# Editing a Minibinder Against Adenylosuccinate Synthetase

Adenylosuccinate synthetase, here from an uncultured *Dialister* species, catalyzes a step in making AMP. The chain modelled may be only one domain of it. The binder is a 70-residue minibinder with three strands and a helix.

Target sequence: MRYAGYVSGIDYMAITRLDILDKLKTLKICVGYQYKGELLKEFPASLKVLAEVEPVYEEFEGWETDISGVRSYDELPVNARRYVERLSEVSGIKIGIVSVGPRRDQTIILHEMF

Starting binder: GPPPRYRLAAFISRSRGGRVRLFIQVIDVEEGELETHIFDVPAAEVRAILERFKRRYRGVSVVEFRLRPQ

The two are predicted to dock like this:
């Protein structure tokens, strides 16, 4: 799965091939780092610190179903929606497109809904 | 030989003022898990971060791309 953004005066992310994740049981997003038992508020500034940190994850259940036939956002499994919405929140980038396969008809356009 | 346990993919989704939003994904093929890491870092730091992830995980391909500037 790849994330791609585009710029048109408003920053949007395109999530391509979300369907590659269909079989995964767990998806995790790193939301922070602990260094020597202390939760860091910012990304570590040095490579030495980065080598010693422990990531802090939010865990998401996988959807474990074939989504390649989905054609609208509301048809996505709730677990897939939760994951992509949280990814948007953590990254600070709104999602404009989600693709569930390589074909053009497998592309869900979201940015027109804002 | 056997396929690598981990797959690592990386890409840049935004570039502003010499800083980029770097996404790094690690798929644990054996456990069926995905980790997504998101960094807001100087562009000069991207390669060092990628090398650290490569050392932490065995045998991956890395994919990097940039957003088009506006």
């Amino acid at each position: 799965m790849r994330y791609a953004g585009y710029v048109s005066g408003i920053d949007y992310m395109a999530i391509t091939r979300l369907d590659i994740l269909d079989k995964l049981k767990t998806l995790k997003i790193c939301v922070g780092y602990q260094y020597k038992g202390e939760l860091l508020k910012e990304f570590p500034a040095s490579l030495k610190v980065l080598a010693e940190v422990e990531p802090v994850y939010e865990e998401f259940e996988g959807w474990e179903t074939d989504i390649s036939g989905v054609r609208s956002y509301d048809e996505l499994p709730v677990n897939a929606r939760r994951y992509v919405e949280r990814l948007s929140e953590v990254s600070g980038i709104k999602i404009g497109i989600v693709s569930v396969g390589p074909r053009r008809d497998q592309t869900i356009i979201l940015h027109e809904m804002f | 030989g056997p396929p690598p346990r981990y797959r690592l993919a990386a890409f840049i989704s935004r570039s502003r003022g010499g800083r980029v939003r770097l996404f790094i994904q690690v798929i644990d093929v054996e456990e069926g898990e995905l980790e997504t890491h998101i960094f807001d870092v100087p562009a000069a730091e991207v390669r060092a971060i990628l090398e650290r992830f490569k050392r932490r995980y065995r045998g991956v391909s890395v994919v990097e791309f940039r957003l088009r500037p506006q």

The site on the target centers on the strand from T26 to C30. Around it lie leucines (L21, L47, L50, L87), two tyrosines (Y57, Y83), the charged residues R2, D11, K25 and K28, and a loop ending near I93. In the starting model, binder strand 3 runs along the T26–C30 strand, pairing backbone to backbone, while strands 1 and 2 and the helix reach the surroundings.

Structures and binding effects alike are computed here; nothing was measured. Each mutant is compared with the template, the best design so far.

## F11->H and R16->P

Once F11->H and R16->P are introduced, the interaction between this binder and the target is predicted to persist unaltered. Both positions are on strand 1. F11 has no steady target contact, and R16 only brushes target D11. The new H11 rests on target R2, while P16 touches nothing. With so little at stake in either original side chain, a small effect is plausible. The template stays as it was.

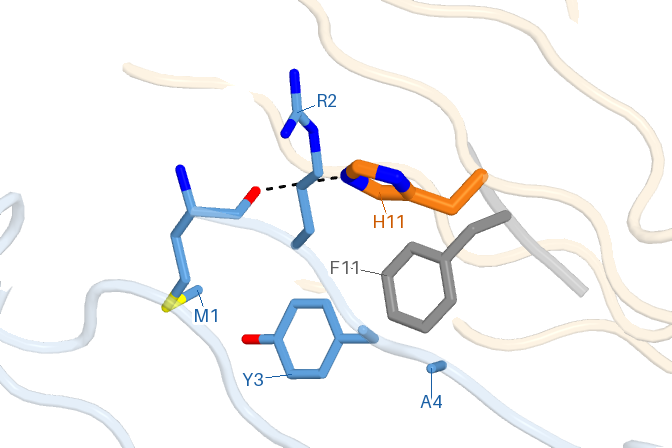
F11->H near target M1, R2, Y3 and A4, with the old side chain in gray, the new one in orange and the target residues in blue. These views use one predicted model apiece and draw its polar contacts as dashes; the text goes by what most predictions agree on, which may be fewer bonds.

## T36->D and H37->D

It is T36->D with H37->D that is being evaluated, and the resulting binder is predicted to be looser than the template. These neighbors sit mid-strand 3. T36 pairs through its backbone with target K28 and C30 and hydrogen-bonds to Y83; H37 lies against C30 and Y57. The mutant gives no reliable model, so its contacts can't be read. One possible reason is that two adjacent negative charges suit this partly nonpolar surface poorly. Neither edit is kept.

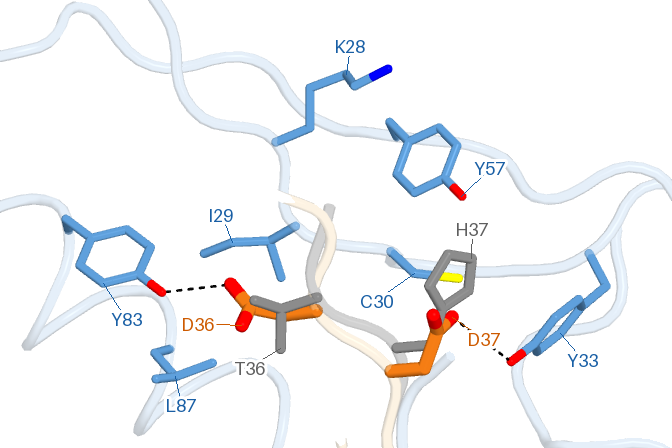
T36->D and H37->D, with target K28, C30, Y57 and Y83 among the residues drawn.

## R14->K and R52->E

For the R14->K, R52->E variant, the predicted binding affinity holds steady. On strand 1, R14 forms a salt bridge with target D11, which K14 does not keep. On the helix, R52 lies against target A51, whereas E52 shifts to L50. Nearby, binder R56 gains a hydrogen bond to the backbone of L50, which may help offset the loss at D11. The template is unchanged.

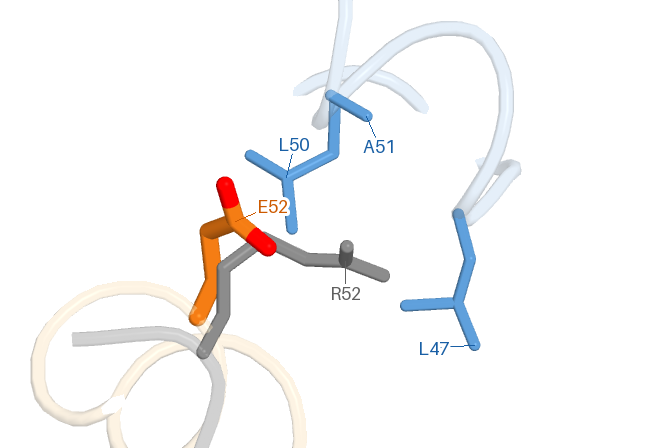
R52->E on the binder helix, beside target L47, L50 and A51.

## V41->Y and Q70->M

V41->Y and Q70->M together: probably indistinguishable from the template, by prediction. V41, at the end of strand 3, and Q70, the last residue, both start without steady contacts. Y41 merely grazes target F43. M70 gains a good deal, with backbone pairing to Y12 and packing against M13 and I97, but the whole pose shifts to allow it. The contacts don't explain why these gains bring no predicted benefit. The template stands.

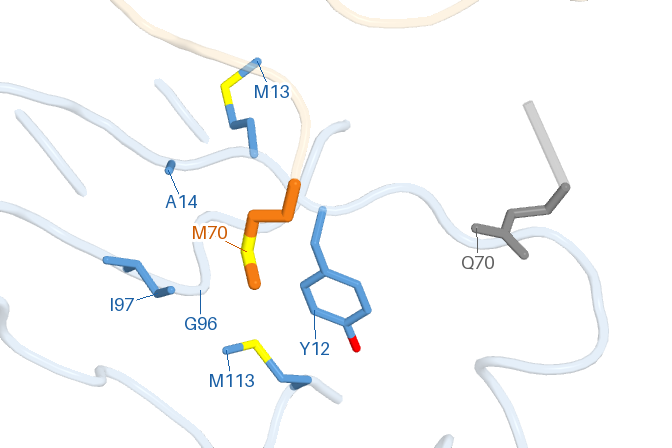
Q70->M near target Y12, M13, G96 and I97, with the old binder laid onto the new pose.

## Q25->R and I38->L

Assuming the binder acquires Q25->R and I38->L, the complex with the target is expected to be less stable. Q25, on strand 2, barely meets target Y83. I38, on strand 3, packs against V90 and S91. No trustworthy model emerges for the mutant, so the contacts cannot say which edit matters or why. Both are dropped.

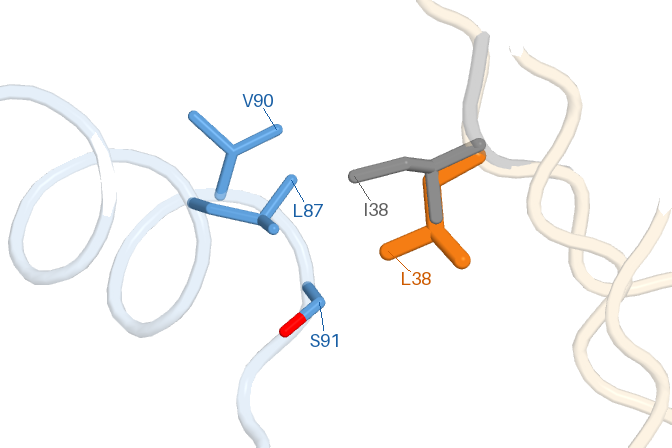
I38->L beside target L87, V90 and S91, with the variant laid onto the earlier design's pose.

## T36->L and D40->N

In the T36->L, D40->N variant, recognition of the target is predicted to be better. L36 keeps the backbone pairing with target K28 and C30. It gives up threonine's hydrogen bond to Y83 and packs on I29 and L87 instead. N40, farther along strand 3, only grazes F43. The pose also shifts: binder I27 gains L24, while I38 loses S91. A plausible reason is that a larger, nonpolar side chain suits the greasy residues facing position 36. Both edits join the template.

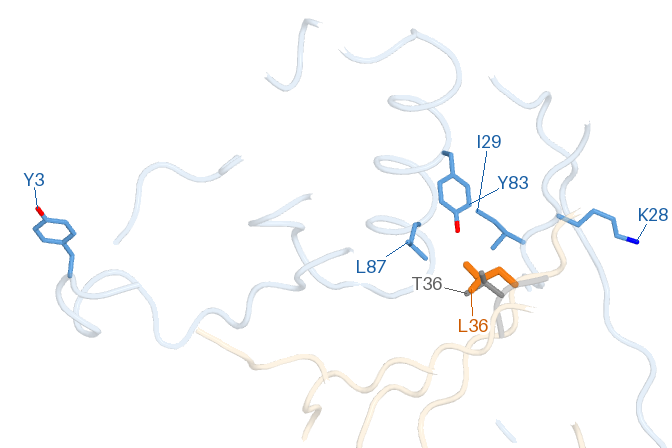
T36->L on strand 3, with target I29, Y83 and L87 among the residues drawn.

## Q25->E and G32->K

Once Q25->E and G32->K are introduced, the interaction is predicted to strengthen. On strand 2, Q25 hardly touches the target; E25 forms a salt bridge with target R2 and a hydrogen bond to Y3. On strand 3, G32 offers only backbone pairing with K25 and T26. K32 keeps that pairing and adds side-chain packing on L24 and K25. The opposite charges of E25 and R2 probably help, though the edits were not separated. Both are carried forward.

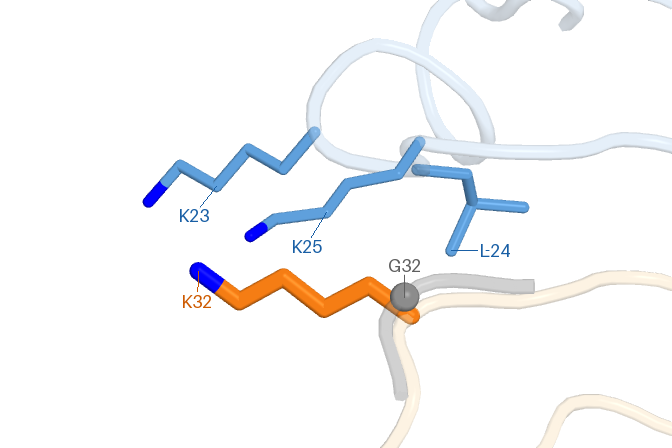
G32->K beside target K23, L24 and K25.

## R21->I and K32->Y

It is R21->I with K32->Y that is being evaluated, and the resulting binder is predicted to be looser than the template. R21, on strand 2, hydrogen-bonds through its side chain to the backbone of target S91 and packs on I93. I21 keeps only the packing. Y32 holds K32's contacts and adds K23. The likeliest weakness is the lost hydrogen bond, which isoleucine's nonpolar side chain cannot make. The template keeps R21 and K32.

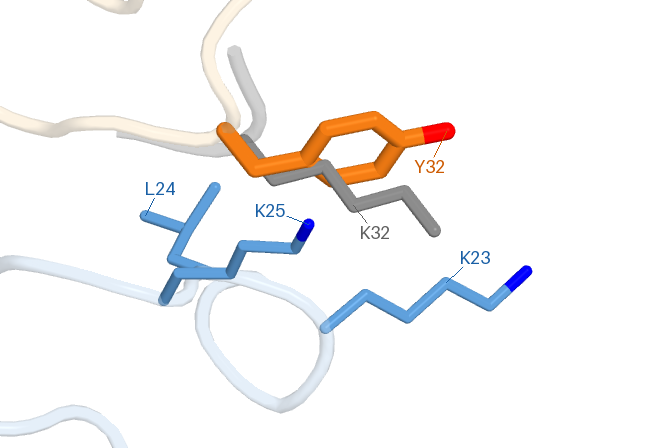
K32->Y beside target K23, L24 and K25.

## F11->V and I38->L

For the F11->V, I38->L variant, the predicted binding affinity declines. Since the template's pose changed, F11 packs on target M1, R2 and Y3; V11 reaches only Y3. L38 keeps I38's contact with S91 and adds L87. Valine's smaller size may therefore account for some of the drop, but the pairing leaves that unproven. Neither edit is adopted.

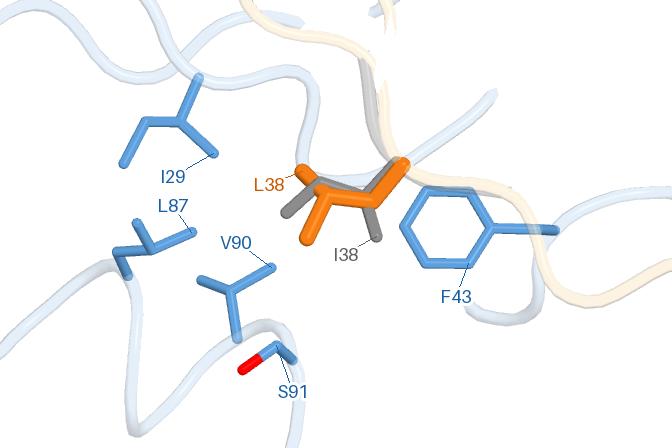
I38->L near target L87, V90 and S91.

## L34->Y and E45->D

L34->Y and E45->D together: probably much looser than the template, by prediction. L34, on strand 3, packs on target L21, L27 and Y83. Y34 keeps those contacts and its backbone pairing, and adds L24 and a hydrogen bond to Y83. On the helix, D45 touches A45 and L47 only lightly. Binder E33 loses its packing on K28. That loss seems too small to explain so large a predicted drop; tyrosine's bulk may strain a spot that fits leucine. The template is retained.

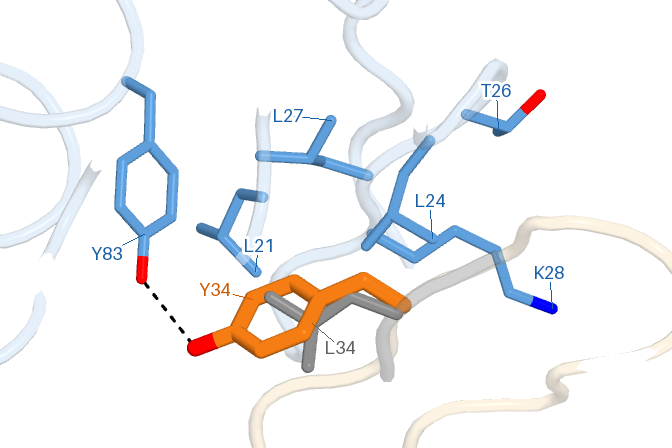
L34->Y among target L21, L24, L27 and Y83.

## E35->M and A48->R

Assuming the binder acquires E35->M and A48->R, the complex is expected to be more stable. E35, on strand 3, packs on target K28 and Y57 and forms a salt bridge with K28. M35 gives up the salt bridge but keeps the packing. On the helix, A48 has no steady contact, while R48 lies along L47. Methionine's nonpolar side chain may suit Y57's ring better than a charge does, but R48 could contribute just as well. Both edits enter the template.

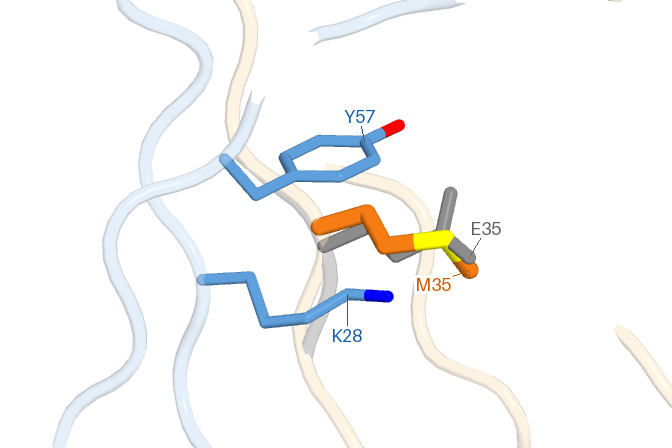
E35->M beside target K28 and Y57.

## R21->F and L34->A

In the R21->F, L34->A variant, recognition of the target is predicted to be poorer. F21 still packs on target I93 but loses R21's hydrogen bond to the backbone of S91. A34 keeps its backbone pairing yet no longer packs on L21 and L27. The pose shifts, and binder F11 and F23 both lose Y3. Alanine is probably too small to fill leucine's place, though either edit could be responsible. The template is kept.

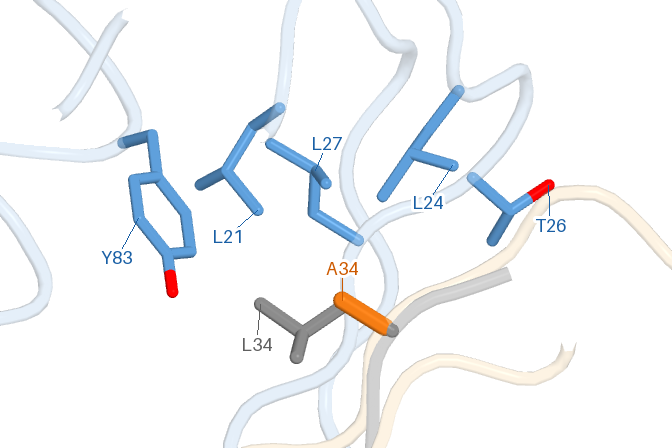
L34->A near target L21, L24, L27 and Y83.

## R14->S and P69->D

Once R14->S and P69->D are introduced, the interaction is predicted to persist unaltered. R14 no longer has a steady target contact in this template, and S14 makes none either. Near the end of the chain, P69 touches nothing and D69 just grazes V7. Edits this far from firm contacts would be expected to matter little. The template does not change.

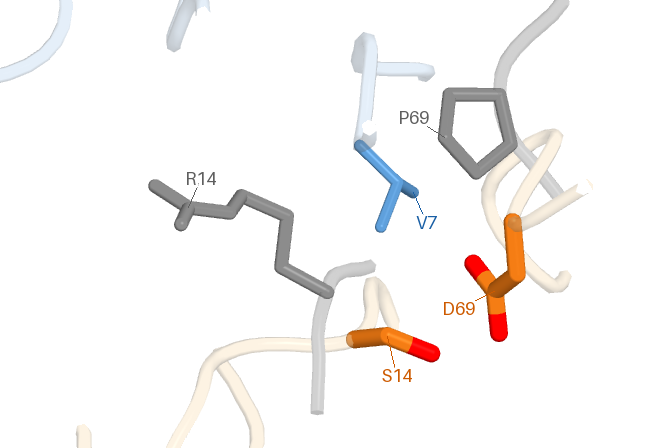
R14->S and P69->D, with target V7 drawn and the old binder laid onto the new pose.

## E25->Q and K32->G

It is E25->Q with K32->G that is being evaluated, and the resulting binder is predicted to be far looser than the template. The pair restores the starting residues at both positions. Q25 loses the salt bridge with target R2 and the hydrogen bond to Y3. G32 keeps its backbone pairing but no longer packs on L24 and K25. Losing the charge and the lysine side chain together plausibly explains the drop, without showing which counts more. E25 and K32 stay.

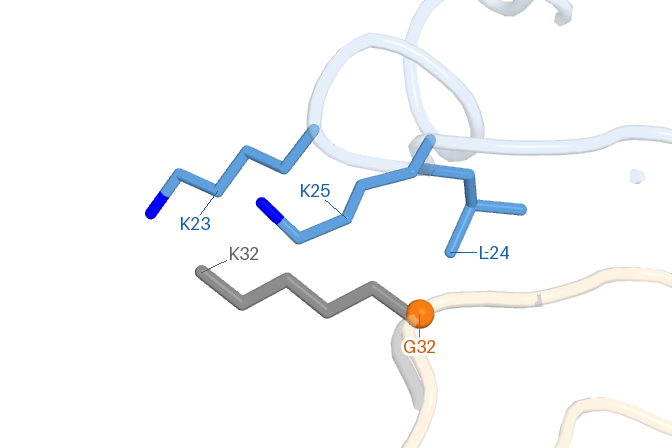
K32->G beside target K23, L24 and K25.

## F11->L and L34->K

For the F11->L, L34->K variant, the predicted binding affinity declines. L11 keeps target R2 and Y3 but loses M1. K34 still packs on L21 and L27, and gains hydrogen bonds to Y3 and Y83. Even so, a charged group beside leucines is probably a poor trade. Binder E25 also loses its packing on R2. The template keeps F11 and L34.

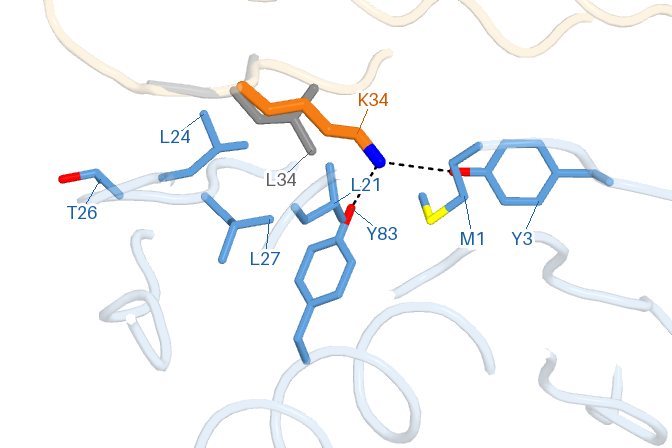
L34->K among target Y3, L21, L27 and Y83.

## E25->V and Q70->W

E25->V and Q70->W together: probably looser than the template, by prediction. V25 has no steady contact, so the salt bridge with target R2 and the hydrogen bond to Y3 both go. W70 finds no partner, just as Q70 had none. The pose shifts, costing binder F11 and F23 their packing on Y3. Valine cannot replace glutamate's charge, a likely part of the decline. Neither edit is retained.

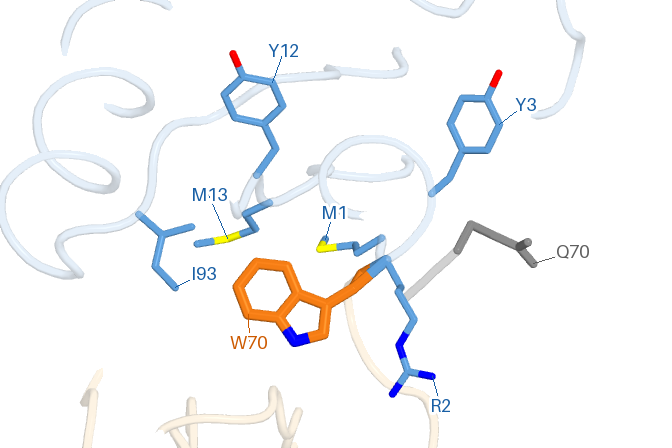
Q70->W, with target M1, Y3, Y12 and I93 among the residues drawn and the old binder laid onto the new pose.

## K32->V and L34->Q

Assuming the binder acquires K32->V and L34->Q, the complex is expected to be far less stable. V32 still packs on target L24 and K25 but loses backbone pairing with T26. Q34 hydrogen-bonds to Y83 and touches L24, yet gives up L21 and L27. Binder E25 loses Y3 as well. A polar side chain probably replaces leucine badly here, though both edits may contribute. The template stands.

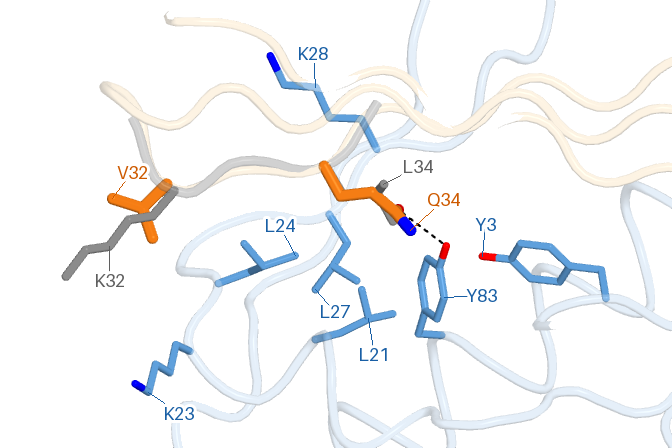
K32->V and L34->Q, with target L21, L24, K28 and Y83 among the residues drawn.

## The best design

The best design carries T36->L, D40->N, Q25->E, G32->K, E35->M and A48->R. It is predicted to bind far more tightly than the starting binder.

Best binder: GPPPRYRLAAFISRSRGGRVRLFIEVIDVEEKELMLHIFNVPAAEVRRILERFKRRYRGVSVVEFRLRPQ

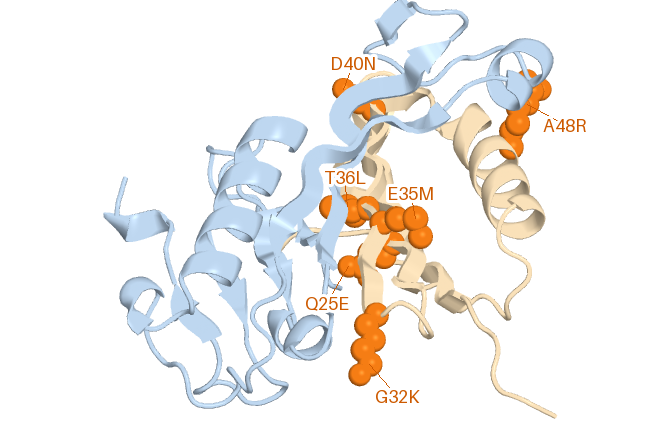
The whole complex, with the target in pale blue, the binder in pale orange and the side chains that differ from the start as orange spheres.

## What this target wants from a binder

The predictions favor a strand that pairs with the target's T26–C30 strand and carries side chains matched to each neighbor. Position 34 wants leucine against L21 and L27: tyrosine, alanine, lysine and glutamine all came with predicted losses, even when they gained a hydrogen bond to Y83. Position 36 favors leucine toward L87, and aspartates at 36 and 37 are best avoided. Position 35 accepts methionine beside Y57.

Around that strand, glutamate at 25 suits R2 and Y3, and lysine at 32 suits L24 and K25. Arginine at 21 is worth keeping for its bond to the backbone of S91, phenylalanine at 11 for its reach over M1, R2 and Y3, and isoleucine at 38 rather than leucine. On the helix, arginine at 48 can lie along L47. Positions 14 and 69 look permissive.

These lessons keep a caveat: every mutant carried two edits, so each position's share is inferred, never isolated.